# Shaping a nanobody interface against peptidyl-tRNA hydrolase

The target, peptidyl-tRNA hydrolase: MEREIVQYHIVNSDLIKAYNVPSSKMSVQIGHGCTIIAVEYGHTNLFKEWYGERGNKQKKIVLRGKEKELNKLIELGAIPVYDNGINHVPPGSMTEVVFPPMPKEEAPKIIKRLQIYNG

The starting binder, a nanobody of 126 residues: QVQLVESGGGPVEAGGSLRLSCAASGRDVGYYNLAWFRQAPGKEREFLSVLKSNGGTPSIADSVKGRFTMSRDPAKITVYLQMNGLKPEDTAVYYCAARDLFKEGSLSAPSAYDDWGQGTQVTVSS

Backbone model:
Amino acid sequence: MEREIVQYHIVNSDLIKAYNVPSSKMSVQIGHGCTIIAVEYGHTNLFKEWYGERGNKQKKIVLRGKEKELNKLIELGAIPVYDNGINHVPPGSMTEVVFPPMPKEEAPKIIKRLQIYNG
Amino acid sequence: QVQLVESGGGPVEAGGSLRLSCAASGRDVGYYNLAWFRQAPGKEREFLSVLKSNGGTPSIADSVKGRFTMSRDPAKITVYLQMNGLKPEDTAVYYCAARDLFKEGSLSAPSAYDDWGQGTQVTVSS
């Protein structure tokens, strides 16, 4: 049975609420996270298995969490994504955290409590 | 899984310095936190330091803070333990260990680490 491998993104719901950040801007930040992971993990076996043939797999799940929860996820291996002067938020704001692709069954328990980001 | 090979141990005089290396290999090594432990004869393994794969400042045990520093070669998957001001009580086998990046819980518990090197002996003479 083929295992499910997922790239988790957790957007900063505190930031979204405080600055009314539109989903279009958060989509750009998620894209930034994807690039970071591709550069840093693209050579790994897990990334290649997740990526599939010419990128035809690439399952992602985008959740939302409060900044305190994002900080806990960084302690568990997530990489923070910062904004560098986009008009909606202060420079240096943490817009999301992103995990490298992982088997779904290995995801930290905190991820299972987070809700889907609906925009 | 990762393979870990420690080197750089040996005899050293009290007050001296030694730099240990741990070569971590495997295509997925970026998915692991790497740590240093030591075990003196008749004692349990003692946590020294851990470096998270996503970067940041290494955690260092209070017992060696100010004397030991953990670092990583950015071009290679090699971690180092710089040991200064060595004392006879630092005599031990020093181990490199790897822990799954996604595991929850204490980073200082030996039971949380799945892969271990064979160790390198450090002997500090009076």

The site on the target had two neighbouring parts. One ran from Glu40 to Phe47, across helix and loop. The other joined the stretch from Ile74 to Ile79 with the proline-rich segment from Phe99 to Lys109. The nanobody's CDR1 loop lay mainly against the first part, while CDR2 and CDR3 covered the second.

Residues are numbered sequentially along each chain, without an antibody numbering scheme, and every replacement was made in the binder. All structures and effects described here came from comparing computer predictions, and none was measured.

## The ends of the binding surface: CDR1 and CDR3

Round 1 changed aspartate 28 to serine, tyrosine 31 to lysine and phenylalanine 102 to leucine. Predicted binding was far weaker than for the starting design, and the variant had no reliable placement on the target. Asp28 had hydrogen-bonded to the backbone of target Asn45 and Leu46. Tyr31 had lain among target Tyr41, Thr44, Leu46, Pro100 and Pro101, and Phe102 against target Phe99, Pro100 and Met102. With a carboxylate and two aromatic rings removed together, the loss could not be assigned to any one replacement.

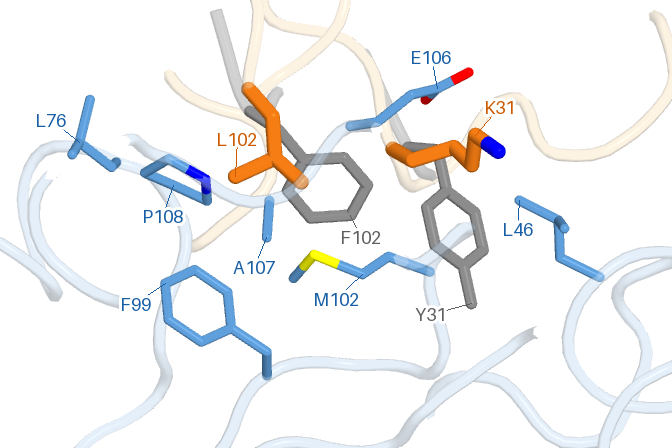
Tyrosine 31 to lysine and phenylalanine 102 to leucine, overlaid on the earlier pose near target Leu46, Phe99 and Met102, with old side chains gray, new ones orange and target residues blue. Throughout, dashed lines are the polar contacts of just the one model drawn; the discussion ignores those that don't recur across predictions.

Round 2 changed only phenylalanine 102 to aspartate, giving a much poorer predicted binder with no dependable pose. The ring had rested on the nonpolar side chains of target Phe99, Pro100 and Met102. A carboxylate there would probably lose water without gaining a partner, and might also be repelled by target Glu106.

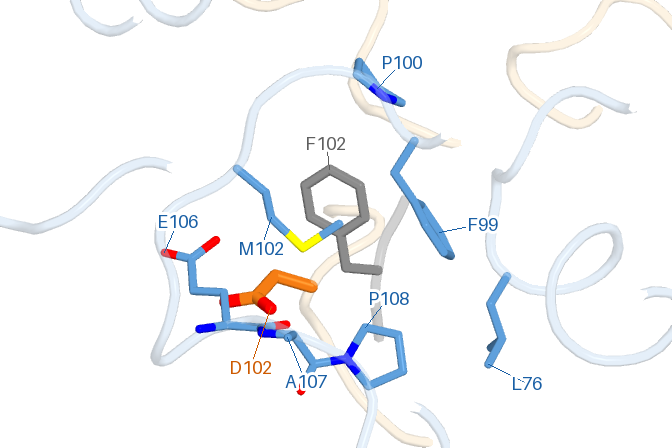
Phenylalanine 102 to aspartate, overlaid on the earlier pose near target Phe99, Met102 and Glu106.

In round 3, arginine 27 went to leucine, aspartate 28 to serine and leucine 101 to isoleucine. The variant was predicted to bind far worse, and its position was uncertain. Arg27 had touched target Asn45, and Leu101 had rested on target Gly77. Serine might have been too short to keep the backbone hydrogen bonds of Asp28, but that replacement was not tested alone.

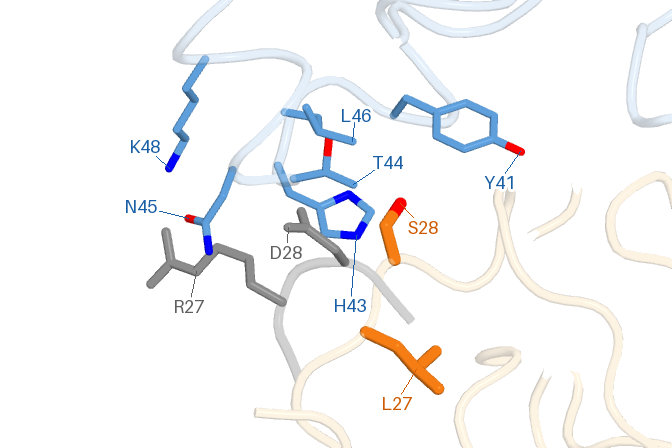
Arginine 27 to leucine and aspartate 28 to serine, overlaid on the earlier pose near target Asn45, Leu46 and Lys48.

Round 4, aspartate 100 to glutamate in CDR3, left predicted binding about the same. Both side chains placed a negative charge near target Glu106, so the extra length presumably did nothing to ease the repulsion. In CDR1, Asp28 gained contact with target Thr44 while Arg27 moved off target Asn45 and Lys48. The starting design remained the best design so far.

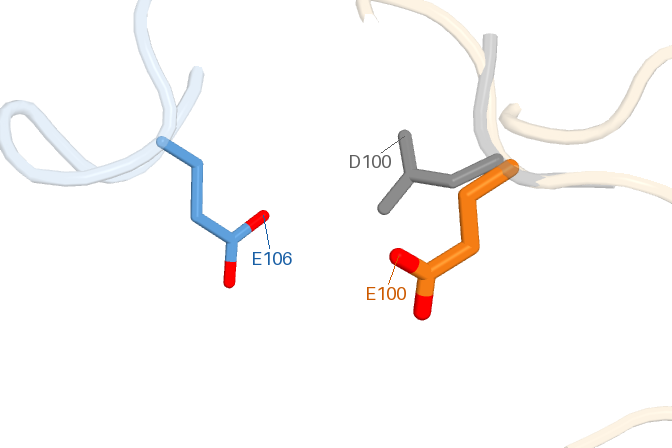
Aspartate 100 to glutamate, beside target Glu106.

Round 5 took phenylalanine 102 to glutamate. This variant was expected to be a much weaker binder and could not be placed with confidence. Glutamate reaches farther than aspartate, but it brought the same charge to the nonpolar patch around target Phe99 and Met102, which suggested that reach was not the main difficulty.

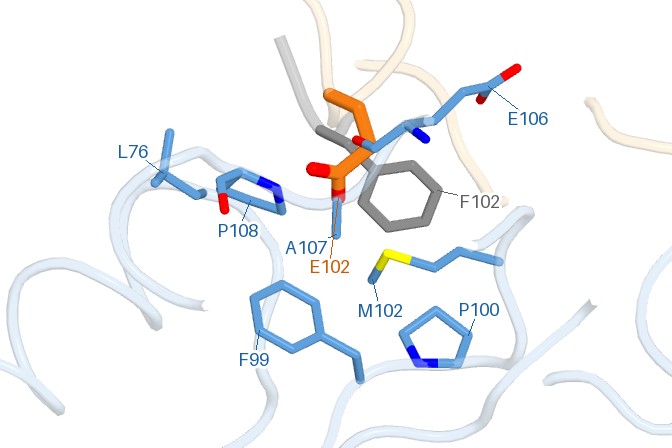
Phenylalanine 102 to glutamate, overlaid on the earlier pose near target Phe99, Pro100 and Met102.

## CDR2 and the loops beside it

Round 6 combined aspartate 28 to phenylalanine, lysine 52 to arginine and asparagine 54 to leucine. Predicted binding became far weaker, with no trustworthy pose. Lys52 had formed a salt bridge with target Glu75, and Asn54 had hydrogen-bonded to the backbone of target Ile74 and Ala78 while touching Gly77. Arginine preserves a positive charge, whereas phenylalanine and leucine side chains cannot form the hydrogen bonds of the residues they displaced. Those two replacements were therefore the likelier causes.

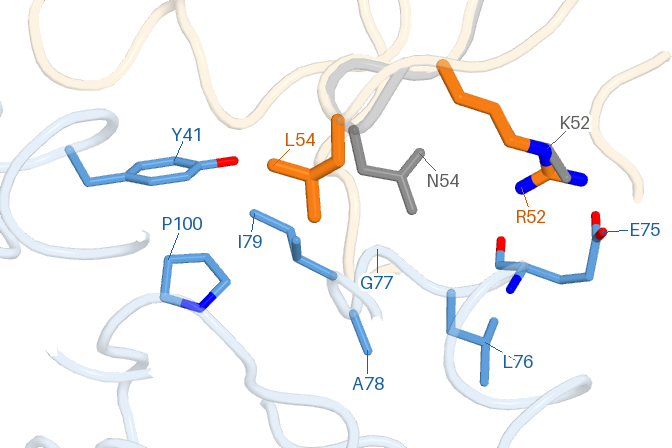
Asparagine 54 to leucine and lysine 52 to arginine, overlaid on the earlier pose near target Glu75, Gly77 and Ala78.

Round 7 changed arginine 27 to tyrosine, aspartate 28 to serine and aspartate 100 to glutamate. The result was a far poorer predicted binder without a settled pose. Glu100 had made little difference alone, so suspicion fell on the CDR1 pair at target Asn45 and Leu46. Every variant lacking Asp28 had fared badly, though each had carried other replacements too.

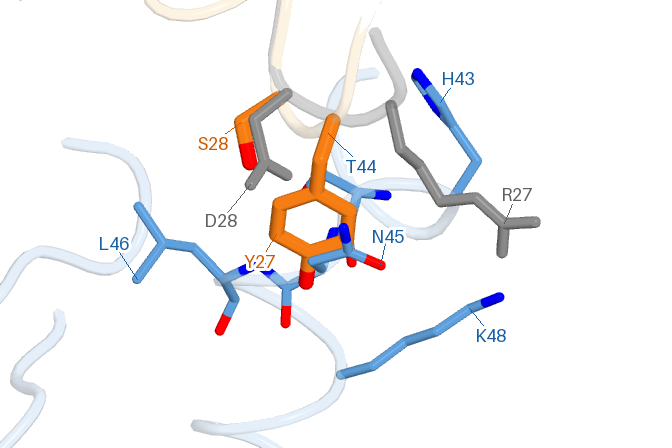
Arginine 27 to tyrosine and aspartate 28 to serine, overlaid on the earlier pose near target Thr44, Asn45 and Leu46.

In round 8, glutamate 104 to serine made predicted binding much weaker and left the pose unresolved. This CDR3 glutamate had lain against target Leu76 and Pro108 and hydrogen-bonded to the backbone of target Lys109. Serine probably lacked both the reach and the charge for that arrangement.

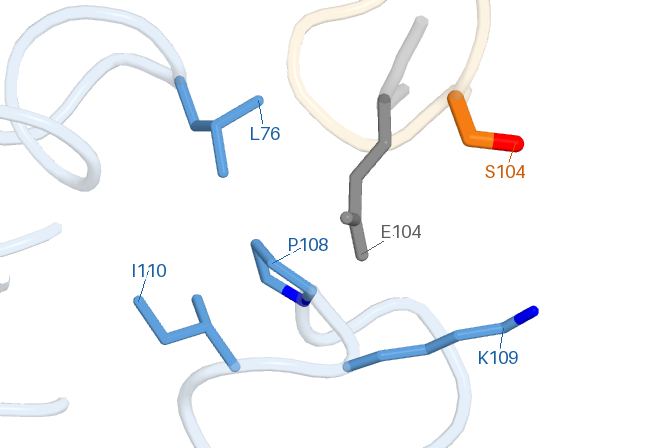
Glutamate 104 to serine, overlaid on the earlier pose near target Leu76, Pro108 and Lys109.

Round 9 changed glutamate 104 to glutamine, and this variant too was predicted to bind far more weakly, with no reliable pose. Glutamine has nearly the shape of glutamate, so length alone was not enough. The two rounds together suggested that the carboxylate mattered, perhaps as a strong hydrogen-bond acceptor for the backbone of target Lys109.

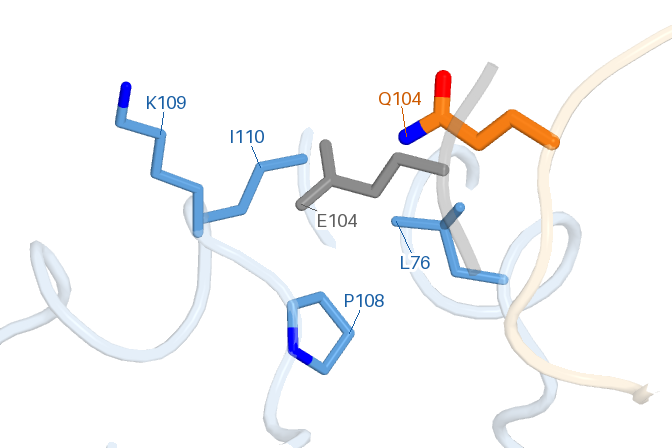
Glutamate 104 to glutamine, near target Leu76, Pro108 and Lys109.

## CDR1 along target residues 40 to 48

Round 10, arginine 27 to histidine, was predicted to bind about as well as the starting design. Histidine kept the contact with target Asn45 and removed the like-charge pairing with target Lys48. That repulsion had apparently cost little, and the replacement was not carried forward.

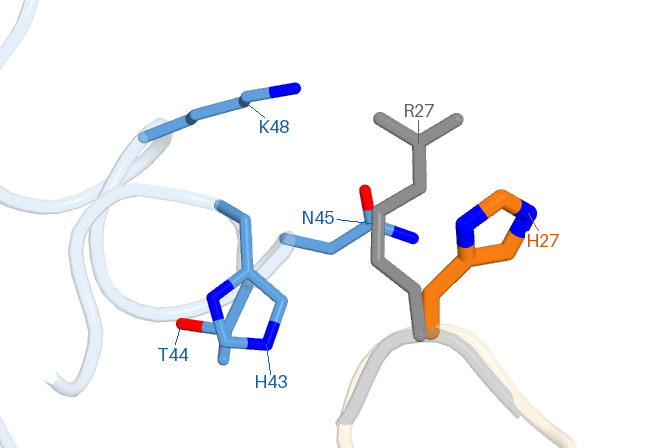
Arginine 27 to histidine, near target Asn45 and Lys48.

Round 11 changed glycine 30 to proline and produced a better predicted binder. Glycine had offered only a backbone hydrogen bond to target Tyr41. Proline kept that bond and laid its ring against target Tyr41, His43 and Thr44. The added surface, and perhaps a stiffer loop, could explain the gain.

Other contacts shifted as well. Arg27 formed a backbone hydrogen bond to target His43, Asp28 gained a hydrogen bond to target Asn45 while losing the one to Leu46, and framework Lys76 paired with target Glu40. Asp100 and Leu101 drew away from target Glu106 and Gly77, respectively. The Pro30 variant became the best design so far.

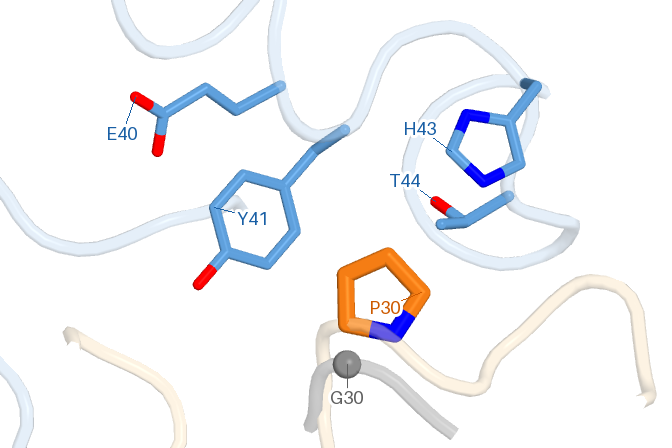
Glycine 30 to proline, near target Tyr41, His43 and Thr44.

## CDR3 and its neighbours at the proline-rich segment

Round 12 took aspartate 100 to tyrosine, and predicted binding was stronger than with Pro30 alone. Asp100 had by then made no lasting contact, whereas Tyr100 lay against target Glu106 and hydrogen-bonded to it. A neutral hydrogen-bond donor plausibly suited this acidic neighbour better than aspartate or glutamate had. Leu101 returned to target Gly77, and Phe102 shifted from target Leu46 and Glu106 back onto Phe99 and Pro100, although the Lys76 salt bridge was lost. Tyr100 was carried forward with Pro30.

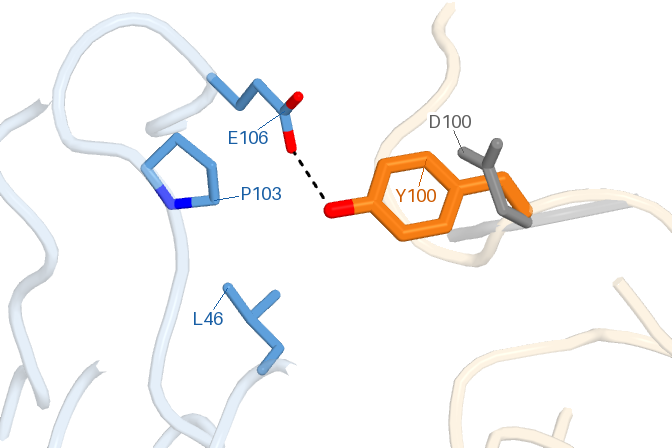
Aspartate 100 to tyrosine, near target Leu46, Pro103 and Glu106.

Round 13 combined proline 30 to tyrosine, tyrosine 31 to valine and phenylalanine 102 to methionine. The variant was predicted to bind much worse than the best design so far, and no convincing pose emerged. It gave up the proline ring at target Tyr41, the hydrogen bond from Tyr31 to the backbone of target Pro101, and the aromatic contact with target Phe99. Any of these losses could have contributed.

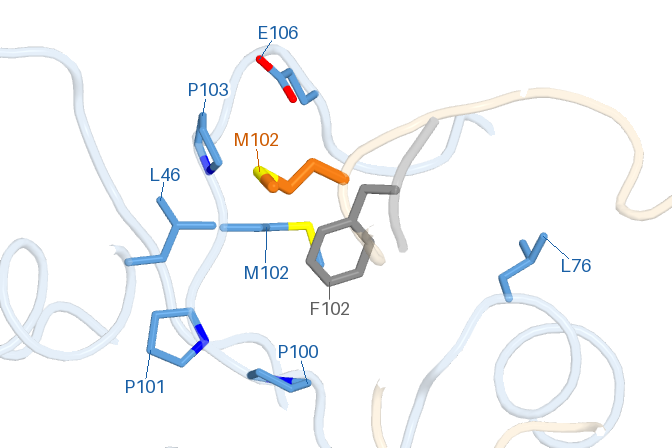
Phenylalanine 102 to methionine, near target Pro100, Met102 and Glu106.

Round 14 changed lysine 52 to arginine, leucine 101 to methionine and phenylalanine 102 to threonine. Together they were predicted to make the nanobody bind more tightly. Lys52 had by this stage been hydrogen-bonding to the backbone of target Glu75, and Arg52 kept that bond while also lying against the residue. Met101 retained target Gly77 and reached target Pro100, which Phe102 had covered before. Thr102 gave up target Phe99 and Pro100, stayed on Met102, and added contact with Pro108 and a hydrogen bond to the backbone of Glu106.

The two CDR3 residues seemed to share out the surface differently, but no replacement could be credited alone. In CDR1, Asp28 regained its hydrogen bond to target Leu46, while Arg27 and Pro30 lost their backbone hydrogen bonds. All three replacements entered the best design so far.

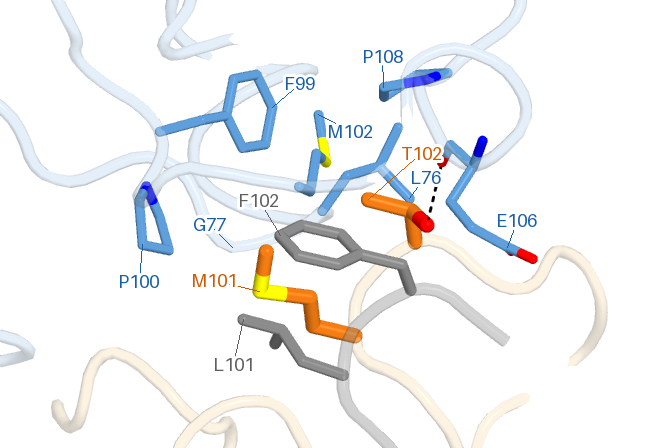
Phenylalanine 102 to threonine and leucine 101 to methionine, near target Gly77, Pro100, Met102, Glu106 and Pro108.

## Across the interface, from Tyr41 to Pro108

In round 15, tyrosine 31 to threonine gave a far poorer predicted binder. Tyrosine had spanned both parts of the site, touching target Tyr41, Thr44, Leu46, Pro100 and Pro101 and hydrogen-bonding to the backbone of Pro101. Threonine touched only Tyr41. It too has a hydroxyl, but apparently lacked the ring needed to fill the space and carry that group across. This also offered a possible explanation for the rounds with Lys31 and Val31.

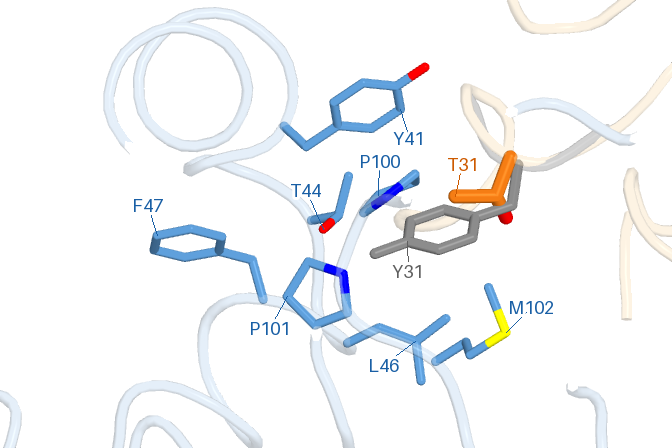
Tyrosine 31 to threonine, among target Tyr41, Leu46, Pro100 and Pro101.

Round 16 changed serine 53 to arginine in CDR2, and the variant was expected to be a weaker binder. Serine had only grazed target Tyr41 and Gly77. Arginine formed a salt bridge with target Glu40 and both touched and hydrogen-bonded to Tyr41. Elsewhere, Pro30 regained its bond to target Tyr41 and Thr102 reached target Phe99, while Arg27 again approached the like charge of target Lys48. These mostly favorable contacts did not explain the decline.

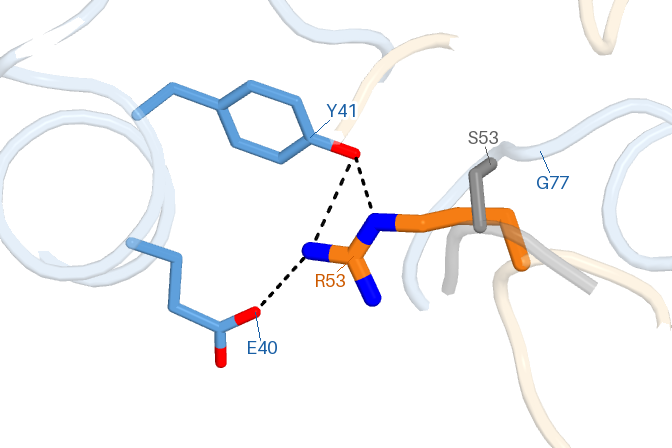
Serine 53 to arginine, near target Glu40, Tyr41 and Gly77.

Round 17, aspartate 28 to threonine, left predicted binding far weaker. Threonine still touched target Leu46 but lost the contact with Asn45 and the hydrogen bonds to the backbone of both residues. Exposed backbone amides are good partners for a carboxylate, and a hydroxyl seemed a poor substitute. This single replacement supported the suspicion raised by the variants containing Ser28 and Phe28.

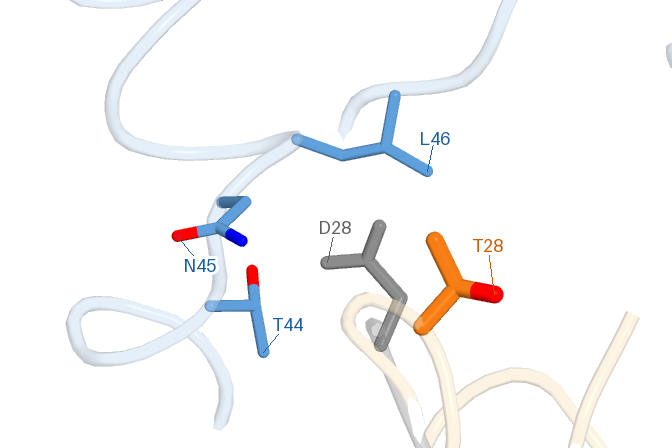
Aspartate 28 to threonine, near target Thr44, Asn45 and Leu46.

Round 18 changed threonine 102 to lysine, which was predicted to bind much more weakly. Lysine touched target Glu106 but lost target Met102, Pro108 and the backbone hydrogen bond, and Tyr100 no longer lay against Glu106. Even with an acidic residue nearby, a positive charge fared badly here, as the negative ones had. The largely nonpolar surroundings probably disfavored charge of either sign.

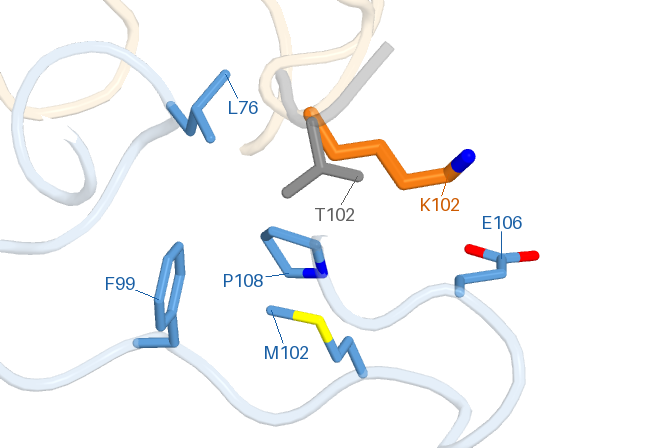
Threonine 102 to lysine, near target Met102, Glu106 and Pro108.

## The resulting design and what the site asks for

The best design overall came from round 14 and carried Pro30, Arg52, Tyr100, Met101 and Thr102. It was a far better predicted binder than the starting nanobody, with a confidently modelled interface that also included the salt bridge from binder Lys76 to target Glu40.

Its sequence: QVQLVESGGGPVEAGGSLRLSCAASGRDVPYYNLAWFRQAPGKEREFLSVLRSNGGTPSIADSVKGRFTMSRDPAKITVYLQMNGLKPEDTAVYYCAARYMTKEGSLSAPSAYDDWGQGTQVTVSS

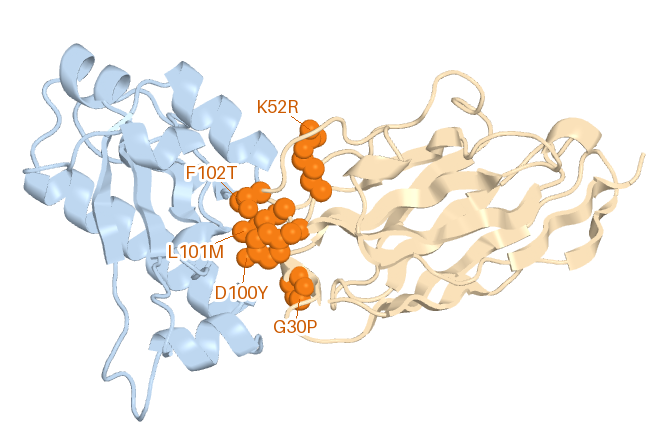
The whole final complex, with the target pale blue, the binder pale orange and the side chains that differ from the start as orange spheres.

The predictions favored a CDR1 with a carboxylate at position 28 for the backbone of target Asn45 and Leu46, a proline at 30 against target Tyr41 and Thr44, and a tyrosine at 31 reaching across to target Pro100 and Pro101. Position 27 accepted either arginine or histidine. In CDR2, the best model had arginine at 52 on target Glu75, a small serine at 53, and asparagine at 54 bonded to the backbone of target Ile74 and Ala78, though positions 52 and 54 were never varied alone.

In CDR3, the predictions favored tyrosine at 100 beside target Glu106 and uncharged residues at 101 and 102 over target Gly77, Pro100, Met102 and Pro108, with methionine and threonine the best pair tried. They also favored keeping glutamate at 104, although it was tested only in the starting design and was not among the final model's main contacts. The replacements to avoid were a charge at 102, a small side chain at 31, loss of the carboxylate at 28 or 104, and arginine at 53, where even a new salt bridge came with weaker predicted binding.